A single phenylalanine is the only aromatic residue in the site considered here on CopY, a bacterial transcriptional repressor. The rest of the site mixes valines and leucines with polar and charged side chains. The binder is a nanobody, numbered sequentially along its chain like the target. Nothing here is measured: the structures are computed, and each change in binding reflects how a structure prediction model rates the variant's interface.

The target sequence: MKISRFALDSRGLARVLGELEARILEVVWTLGQATVKDVAAALGPEAHVKTVMTVMNRMVEKGVLHREARGRSFVYSAVLDRERFAQQVASRVLSGLLADFGKPTLAHFVQEIPPEQLAELERLIAERRRLQGGE

The starting nanobody: QVQLVETGGGSVQAGDSLTLSCAASERISPTWDLGWYRQVPGKEREPVAALYFIMGKTNYADSVEGRFTISRDNAKNTMYLRMSSLKPEDTAVYYCAASRSLFGDGEYDYWGQGTQVTVSS

Modelled complex:
Amino acid sequence: MKISRFALDSRGLARVLGELEARILEVVWTLGQATVKDVAAALGPEAHVKTVMTVMNRMVEKGVLHREARGRSFVYSAVLDRERFAQQVASRVLSGLLADFGKPTLAHFVQEIPPEQLAELERLIAERRRLQGGE
Amino acid sequence: QVQLVETGGGSVQAGDSLTLSCAASERISPTWDLGWYRQVPGKEREPVAALYFIMGKTNYADSVEGRFTISRDNAKNTMYLRMSSLKPEDTAVYYCAASRSLFGDGEYDYWGQGTQVTVSS
Repeated sequence: MKISRFALDSRGLARVLGELEARILEVVWTLGQATVKDVAAALGPEAHVKTVMTVMNRMVEKGVLHREARGRSFVYSAVLDRERFAQQVASRVLSGLLADFGKPTLAHFVQEIPPEQLAELERLIAERRRLQGGE
Repeated sequence: QVQLVETGGGSVQAGDSLTLSCAASERISPTWDLGWYRQVPGKEREPVAALYFIMGKTNYADSVEGRFTISRDNAKNTMYLRMSSLKPEDTAVYYCAASRSLFGDGEYDYWGQGTQVTVSS
């Protein structure tokens, strides 16, 4: 039995990133490379270019995006594609839980999860058990 | 509620080194983003250094890059800012900050009260 790929859709991204960061990352993955104007246009007329620029530059600081100068502007790309980013998130979360294994409990981790994201965690646990239970 | 407390501030001369510490009242998970900010009276608080969880990346303000190092010690539940080659321009109140990067809104949730660093010529 093959384990299904861990799904990290737009709702999953918002659980790891801020909502605007998640939308930006989806746009950049779709476009491949994008300027701030390209991203703002894709997000729609209510997206403020200056706000999008600020968030994209913070995403570069976080290592989520990379940027290169192209003339008088910057072109941004994602450091990791969707699959590799989902794997990075899962790896970092698991490493964080394992680092805490001997002292804090999973209960502390669960208590800090916002209620809307708790349901998604339950779904992922159930799916993992279904796939592994097929041994 | 997490409380952050900075220590290690003080008065030094230009060229000296100082290490600031930030202790947390509760265990800071490795999954949190960490940062140091500073504020000169009459100016806005500015970022100095950040340690971001999701990609494991550090970032520094241009004015301190190569001189300052952010780090954490999970066993001691403490984060640090090691400052070397201090300049009078580094004189400020230094604040540590932390947030839950996994489920946060991208802004720091917790701030310390600050510690004064004064660098004389």

At the start, the binder's CDR2 loop makes most of the contacts, with CDR1 and CDR3 adding to them. Each variant is built on the running best and compared with it.

The first variant combines R27→Q, F53→Y, I54→S and R100→Q. In CDR1, R27 forms a salt bridge with target D100. In CDR2, F53 lies against target R92 and V93, and I54 against target V16 and V89. Binder R100, in CDR3, has no stable contact. Predicted affinity decreases sharply, and the model cannot place the binder reliably. Losing both a charge pair and hydrophobic bulk may be responsible.

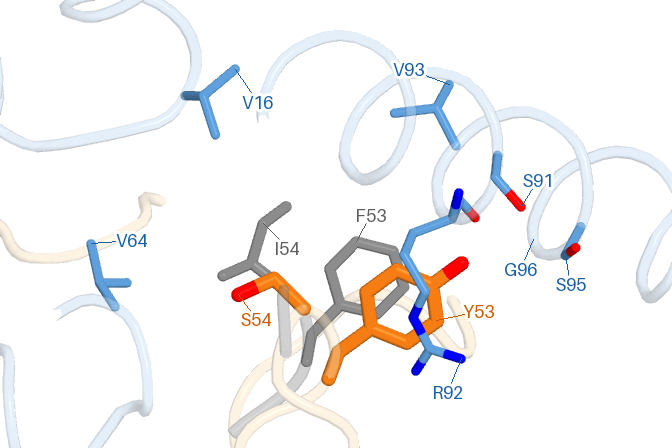
I54→S and F53→Y overlaid on the earlier pose near target V16, R92 and V93, with old side chains gray, new ones orange and target residues blue. Each close-up shows one of several predicted models, with close polar atoms joined by dashes; the description keeps to bonds found in a majority of the models.

Next come Y52→W, I54→T, K57→G and N59→D, all in CDR2. Besides I54's hydrophobic contacts, these positions supply Y52's hydrogen bond to target E61, K57's to the backbone of target V60, and N59's packing on that same glutamate. The variant is expected to be a much weaker binder. No dependable pose emerges, though an aspartate beside the target's glutamate is one plausible liability.

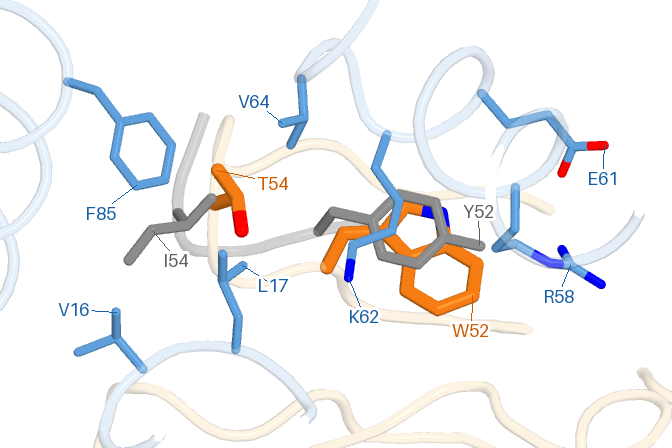
I54→T and Y52→W near target V16, E61 and K62.

R27→Y, S29→M, I54→F and F103→I alter all three loops. R27 and I54 hold the contacts just described, S29 grazes target D100, and F103 rests on target R15. This variant ranks lower. Y27 replaces the salt bridge with a hydrogen bond, F54 keeps target V89 but loses V16, and I103 has no lasting partner. Any of these could contribute.

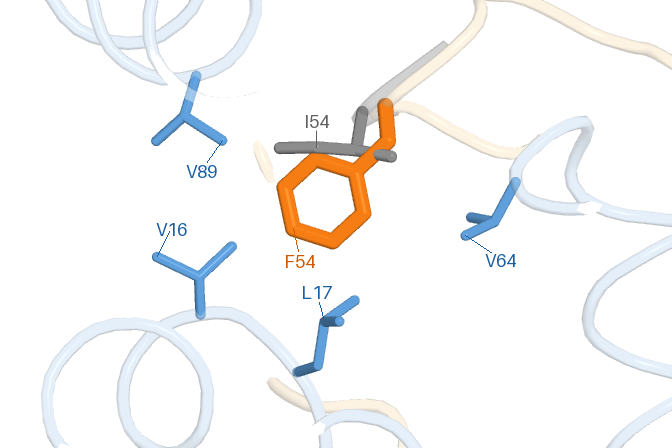
I54→F near target V16 and V89.

E107→D shortens an acidic CDR3 residue that makes no consistent contact. Predicted affinity is essentially unchanged, so the edit is not kept. The aspartate also stays clear of the target, which probably explains the indifference.

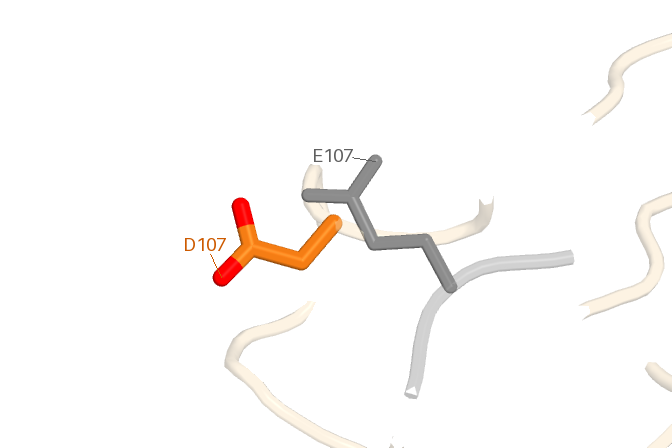
E107→D, with no target residue close enough to draw.

The following variant carries S29→Y, T31→E, Y52→Q and M55→F. S29 and T31 only skim target D100 and G96, whereas Y52 engages target E61 and K62, and M55 nestles among target K62, G63, V64, L80 and Q88. Together the edits are expected to hurt badly, leaving no trustworthy pose. Removing the tyrosine ring or stiffening the flexible methionine position could each disrupt CDR2's fit.

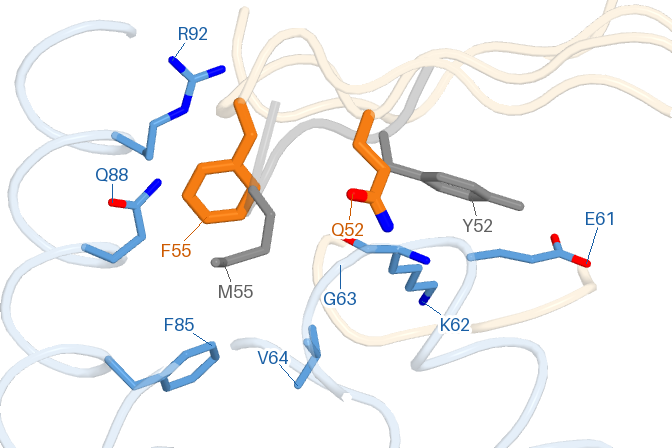
M55→F and Y52→Q overlaid on the earlier pose near target E61, K62, V64 and Q88.

F103→G and G104→D change neighbors in CDR3, where F103 leans on target R15 and G104 brushes target L17 and G18. Predicted affinity increases, and this becomes the running best. The pose shifts: D104 packs against target L20 and hydrogen-bonds to its backbone, despite the like charge of target E19 nearby. I54 gains target F85, and framework residue N74 reaches target D100. Exchanging a bulky ring for glycine may let the binder settle differently, but neither edit is tested alone.

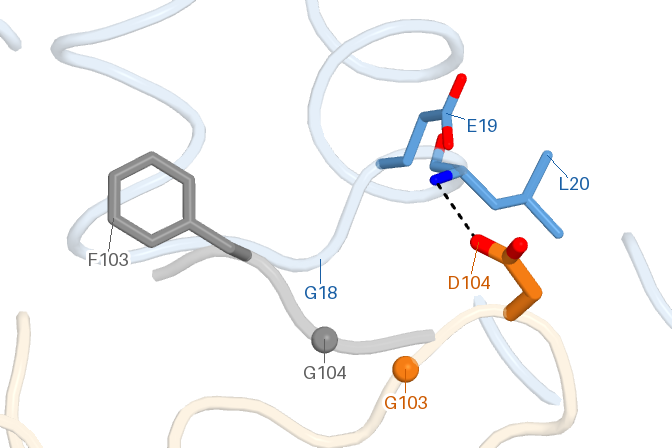
F103→G and G104→D near target G18, E19 and L20, with the old binder overlaid on the new pose.

L102→Y replaces a CDR3 leucine that now sits against target R58 and K62. The variant is expected to be a stronger binder and takes over as the running best. The tyrosine packs on target E21 and R58, and a flat ring likely suits these long, charged side chains. The gain comes even though D104 loses its hold on target L20 and binder D33 ends up near the like charge of target E21.

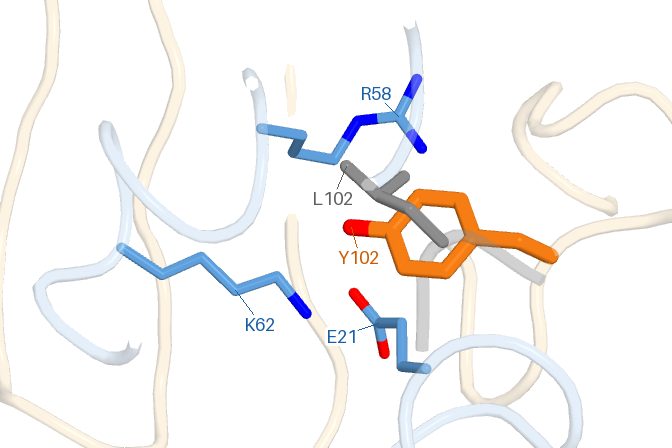
L102→Y among target E21, R58 and K62.

N59→E, S101→Q, D105→E and G106→A arrive together. N59 hydrogen-bonds to target E61, S101 lightly contacts target G18 and E19, D105 grazes target T51, and G106's backbone bonds to target R58. The variant ranks far lower. Q101 finds the backbone of target R15, but E59 and A106 lose their predecessors' hydrogen bonds. Those losses, with an acid now facing target E61, may outweigh the new contact.

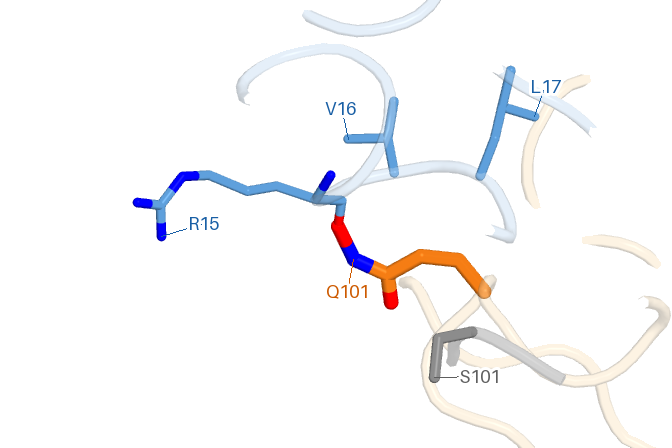
S101→Q near target R15, V16 and L17, with the old binder overlaid on the new pose.

I54→M changes only the isoleucine that packs against target F85 and V89 and bonds through its backbone to target Q88. Predicted affinity decreases steeply. Methionine keeps all of these and adds target V16, so its own contacts do not explain the result. The pose does shift, and Y102 leaves target R58, suggesting that isoleucine's compact, branched shape helps position the whole binder.

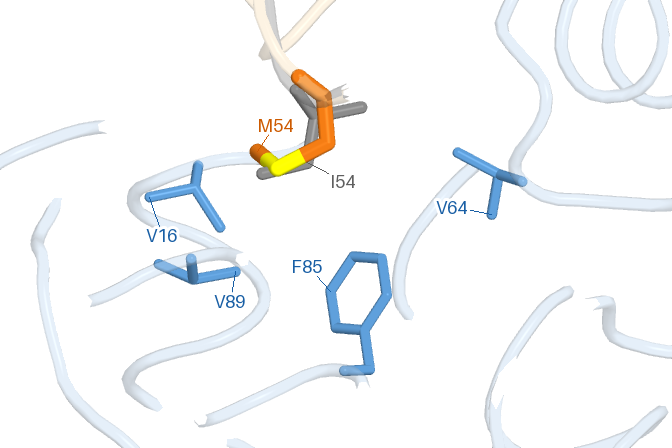
I54→M among target V16, V64, F85 and V89.

Another variant joins M55→L, R100→D, S101→G and G106→D. M55 spreads across a patch including target V64, L80 and F85, while binder R100 and S101 hover near target G18, and G106 bonds to target R58. A much weaker binder is expected, with no reliable pose to inspect. Extra negative charge in an already acidic CDR3 is one possible cause, and leucine's branching at position 55 is another.

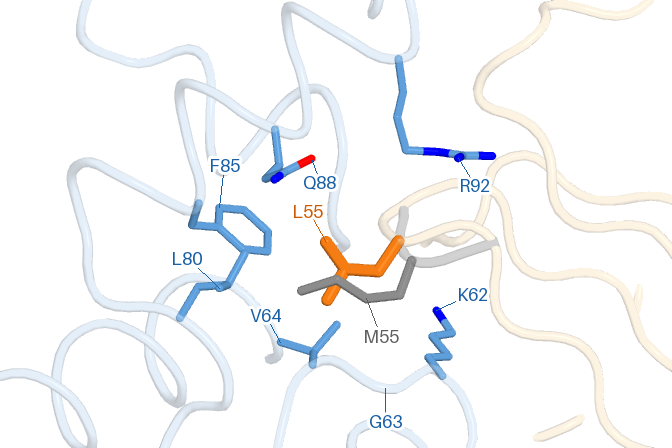
M55→L near target V64, L80, F85 and Q88.

Y102→L and G106→D act on two residues that meet target R58, one through its ring and the other through its backbone. The pair is expected to hurt. In a shifted pose, D106 forms a salt bridge with that arginine, but L102 only skims it and loses target E21. This fits the earlier preference for a ring at 102, which the new charge pair apparently cannot replace.

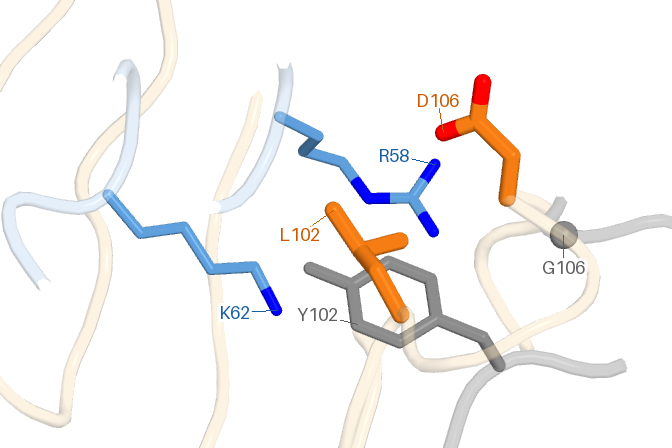
Y102→L and G106→D near target R58 and K62, with the old binder overlaid on the new pose.

Back in CDR2, F53→Y and G56→P alter the phenylalanine lying on target R92 and V93 and a glycine that just reaches that arginine. The variant ranks lower. Y53 adds hydrogen bonds to the backbone of target R92 and G96, and P56 packs on the arginine, but the pose moves and target V93 slips away from residue 53. Lost hydrophobic packing or a stiffer loop could be the cost.

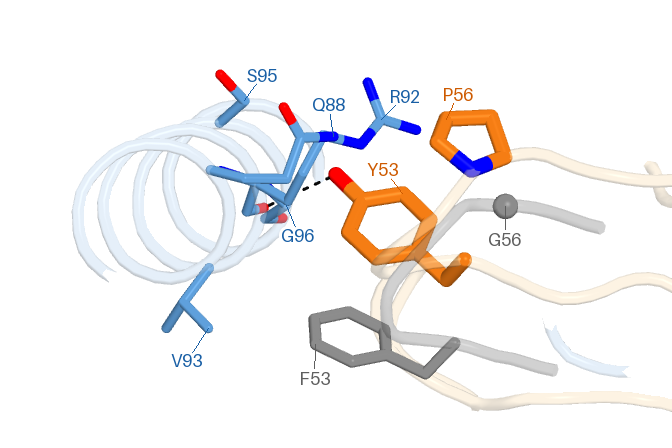
F53→Y and G56→P near target R92, V93 and G96.

F53→L, N59→L, S101→M and D104→E are made at once. F53 covers target R92 and V93, N59 bonds to target E61, and S101 and D104 sit loosely by target G18 and L20, respectively. Predicted affinity decreases greatly. M101 and E104 pack more closely, but L53 gives up the ring's packing and L59 cannot make the side-chain hydrogen bond. The CDR2 losses seem to matter more.

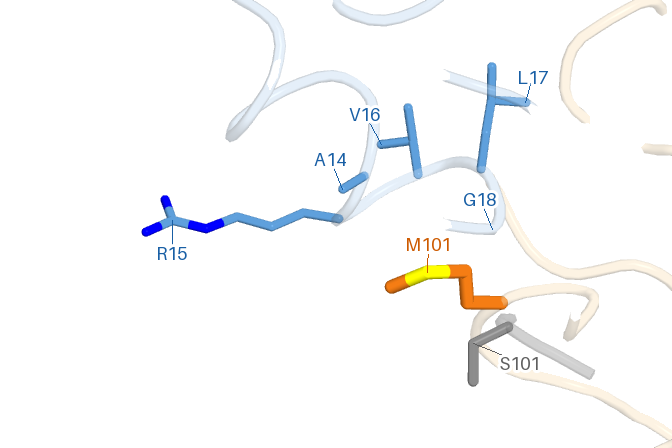
S101→M near target L17 and G18, with the old binder overlaid on the new pose.

S101→G and E107→D trim a serine at the edge of target G18 and E19 and a glutamate with no regular partner. The variant ranks about level, and the running best stands. Glycine may give its neighbor room, since binder R100 now packs on target R15 and V16 and makes a backbone hydrogen bond with target G18. These added contacts bring no clear predicted benefit.

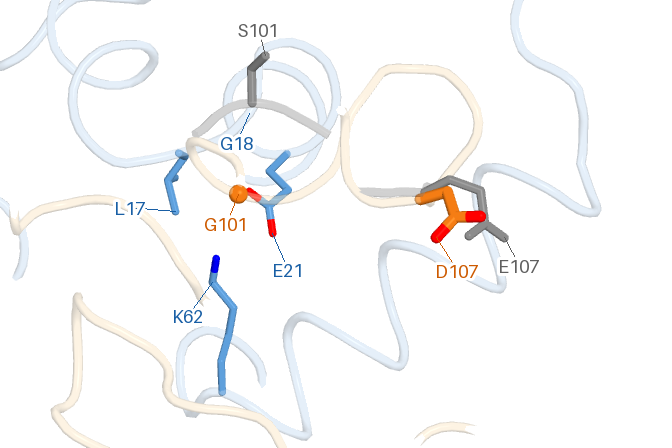
S101→G and E107→D, with target L17, G18, E21 and K62 and the old binder overlaid on the new pose.

F53→I and D104→W replace the ring on target R92 and V93 and an aspartate lightly touching target L20 and T51. The result is expected to be a weaker binder. The pose shifts, W104 finds no stable partner, and I53 retains only the backbone bond to target R92. As with leucine, an aliphatic side chain seems unable to cover the ring's surface.

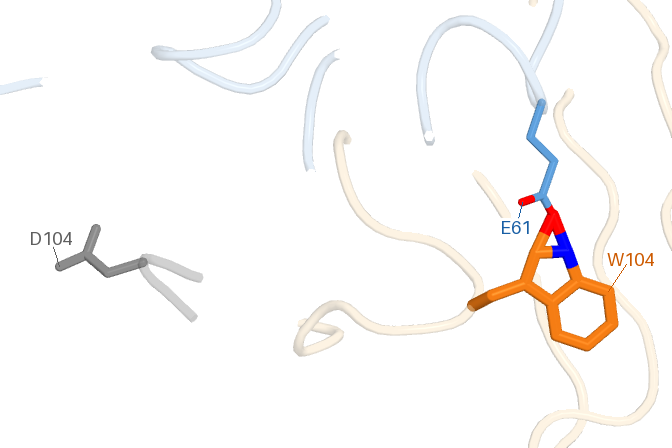
D104→W with target E61, the old binder overlaid on the new pose.

D33→Q, Y52→E, S101→T and G106→D follow. D33 in CDR1 pairs with target K62 while lying near target E21, and Y52 contacts target R58, E61 and K62. S101 is peripheral, and G106 bonds to target R58. The variant ranks far lower and cannot be placed with confidence. Removing a salt bridge while putting an acid next to target E61 is a plausible explanation.

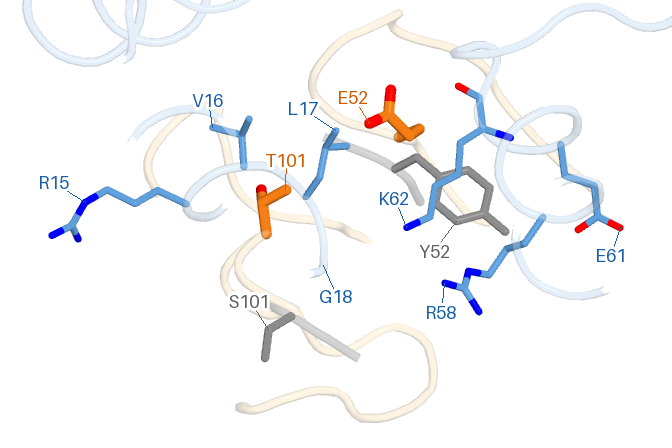
Y52→E and S101→T near target G18, R58, E61 and K62.

P30→L, S101→G, Y102→F and Y108→F span CDR1 and CDR3. P30 grazes target D100, S101 skims target G18 and E19, Y102 packs on target E21 and R58, and Y108 has no steady partner. Predicted affinity increases, making this the running best. L30 reaches target V93 and L97, F102 adds target K62 and a backbone bond to target E21, and binder R100 engages target R15. F108 stays out of contact. The new hydrophobic packing is a reasonable explanation, though no edit can be credited individually.

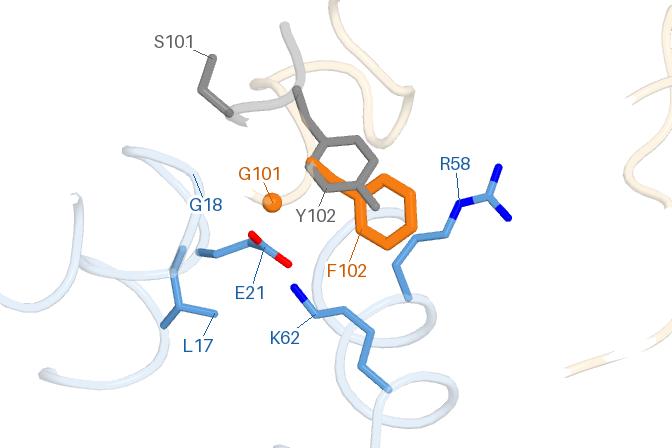
Y102→F and S101→G near target G18, E21, R58 and K62.

I54→T and G106→I change the isoleucine now set against target V16, V64 and F85, and the glycine bonded to target R58. These edits are expected to hurt severely. I106 keeps that bond and adds target V55. T54 bonds to the backbone of target V16 but packs only on target F85. The pose shifts, costing L30 its contact with target L97 and D33 its salt bridge. A smaller, polar residue probably suits this greasy patch poorly.

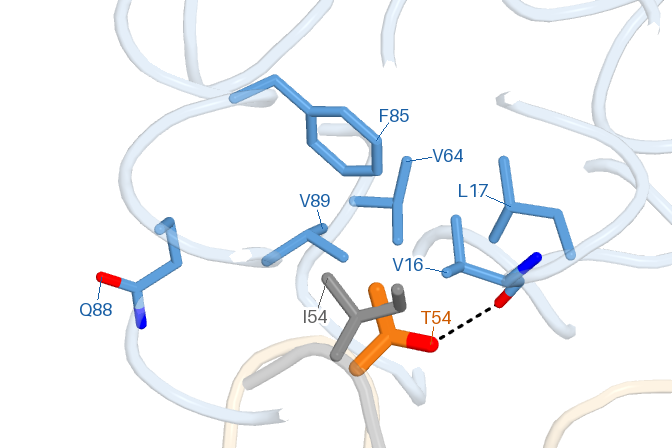
I54→T among target V16, V64 and F85.

The best design overall carries P30→L, S101→G, L102→F, F103→G, G104→D and Y108→F. It ranks far higher than the start, and its modelled interface is confident.

Its sequence: QVQLVETGGGSVQAGDSLTLSCAASERISLTWDLGWYRQVPGKEREPVAALYFIMGKTNYADSVEGRFTISRDNAKNTMYLRMSSLKPEDTAVYYCAASRGFGDDGEFDYWGQGTQVTVSS

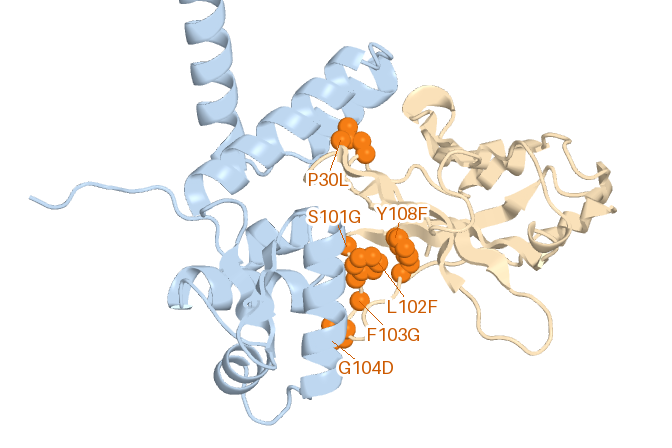
The final complex, with the target pale blue, the binder pale orange and side chains that differ from the start as orange spheres.

For this target, the predictions favor an intact CDR2. They favor isoleucine at binder position 54, against target V16, V64 and F85, where even methionine fares much worse. Less directly, since these positions change only in combination, they favor F53 on target R92 and V93, flexible M55 by target L80 and Q88, and Y52 and N59 hydrogen-bonding to target E61.

In CDR3, they favor an aromatic ring at 102 against target E21 and R58. The best design also has glycines at 101, 103 and 106, D104 by target L20, and R100 along target R15 to G18. In CDR1, it places hydrophobic L30 on target V93 and L97 and acidic D33 beside target K62.

The predictions argue against polar residues at 54, acids facing target E61, and giving up the rings at 52, 53 or 102. They also caution against judging an edit by its new hydrogen bonds or salt bridges, which repeatedly appear in lower-ranking variants that lose packing elsewhere.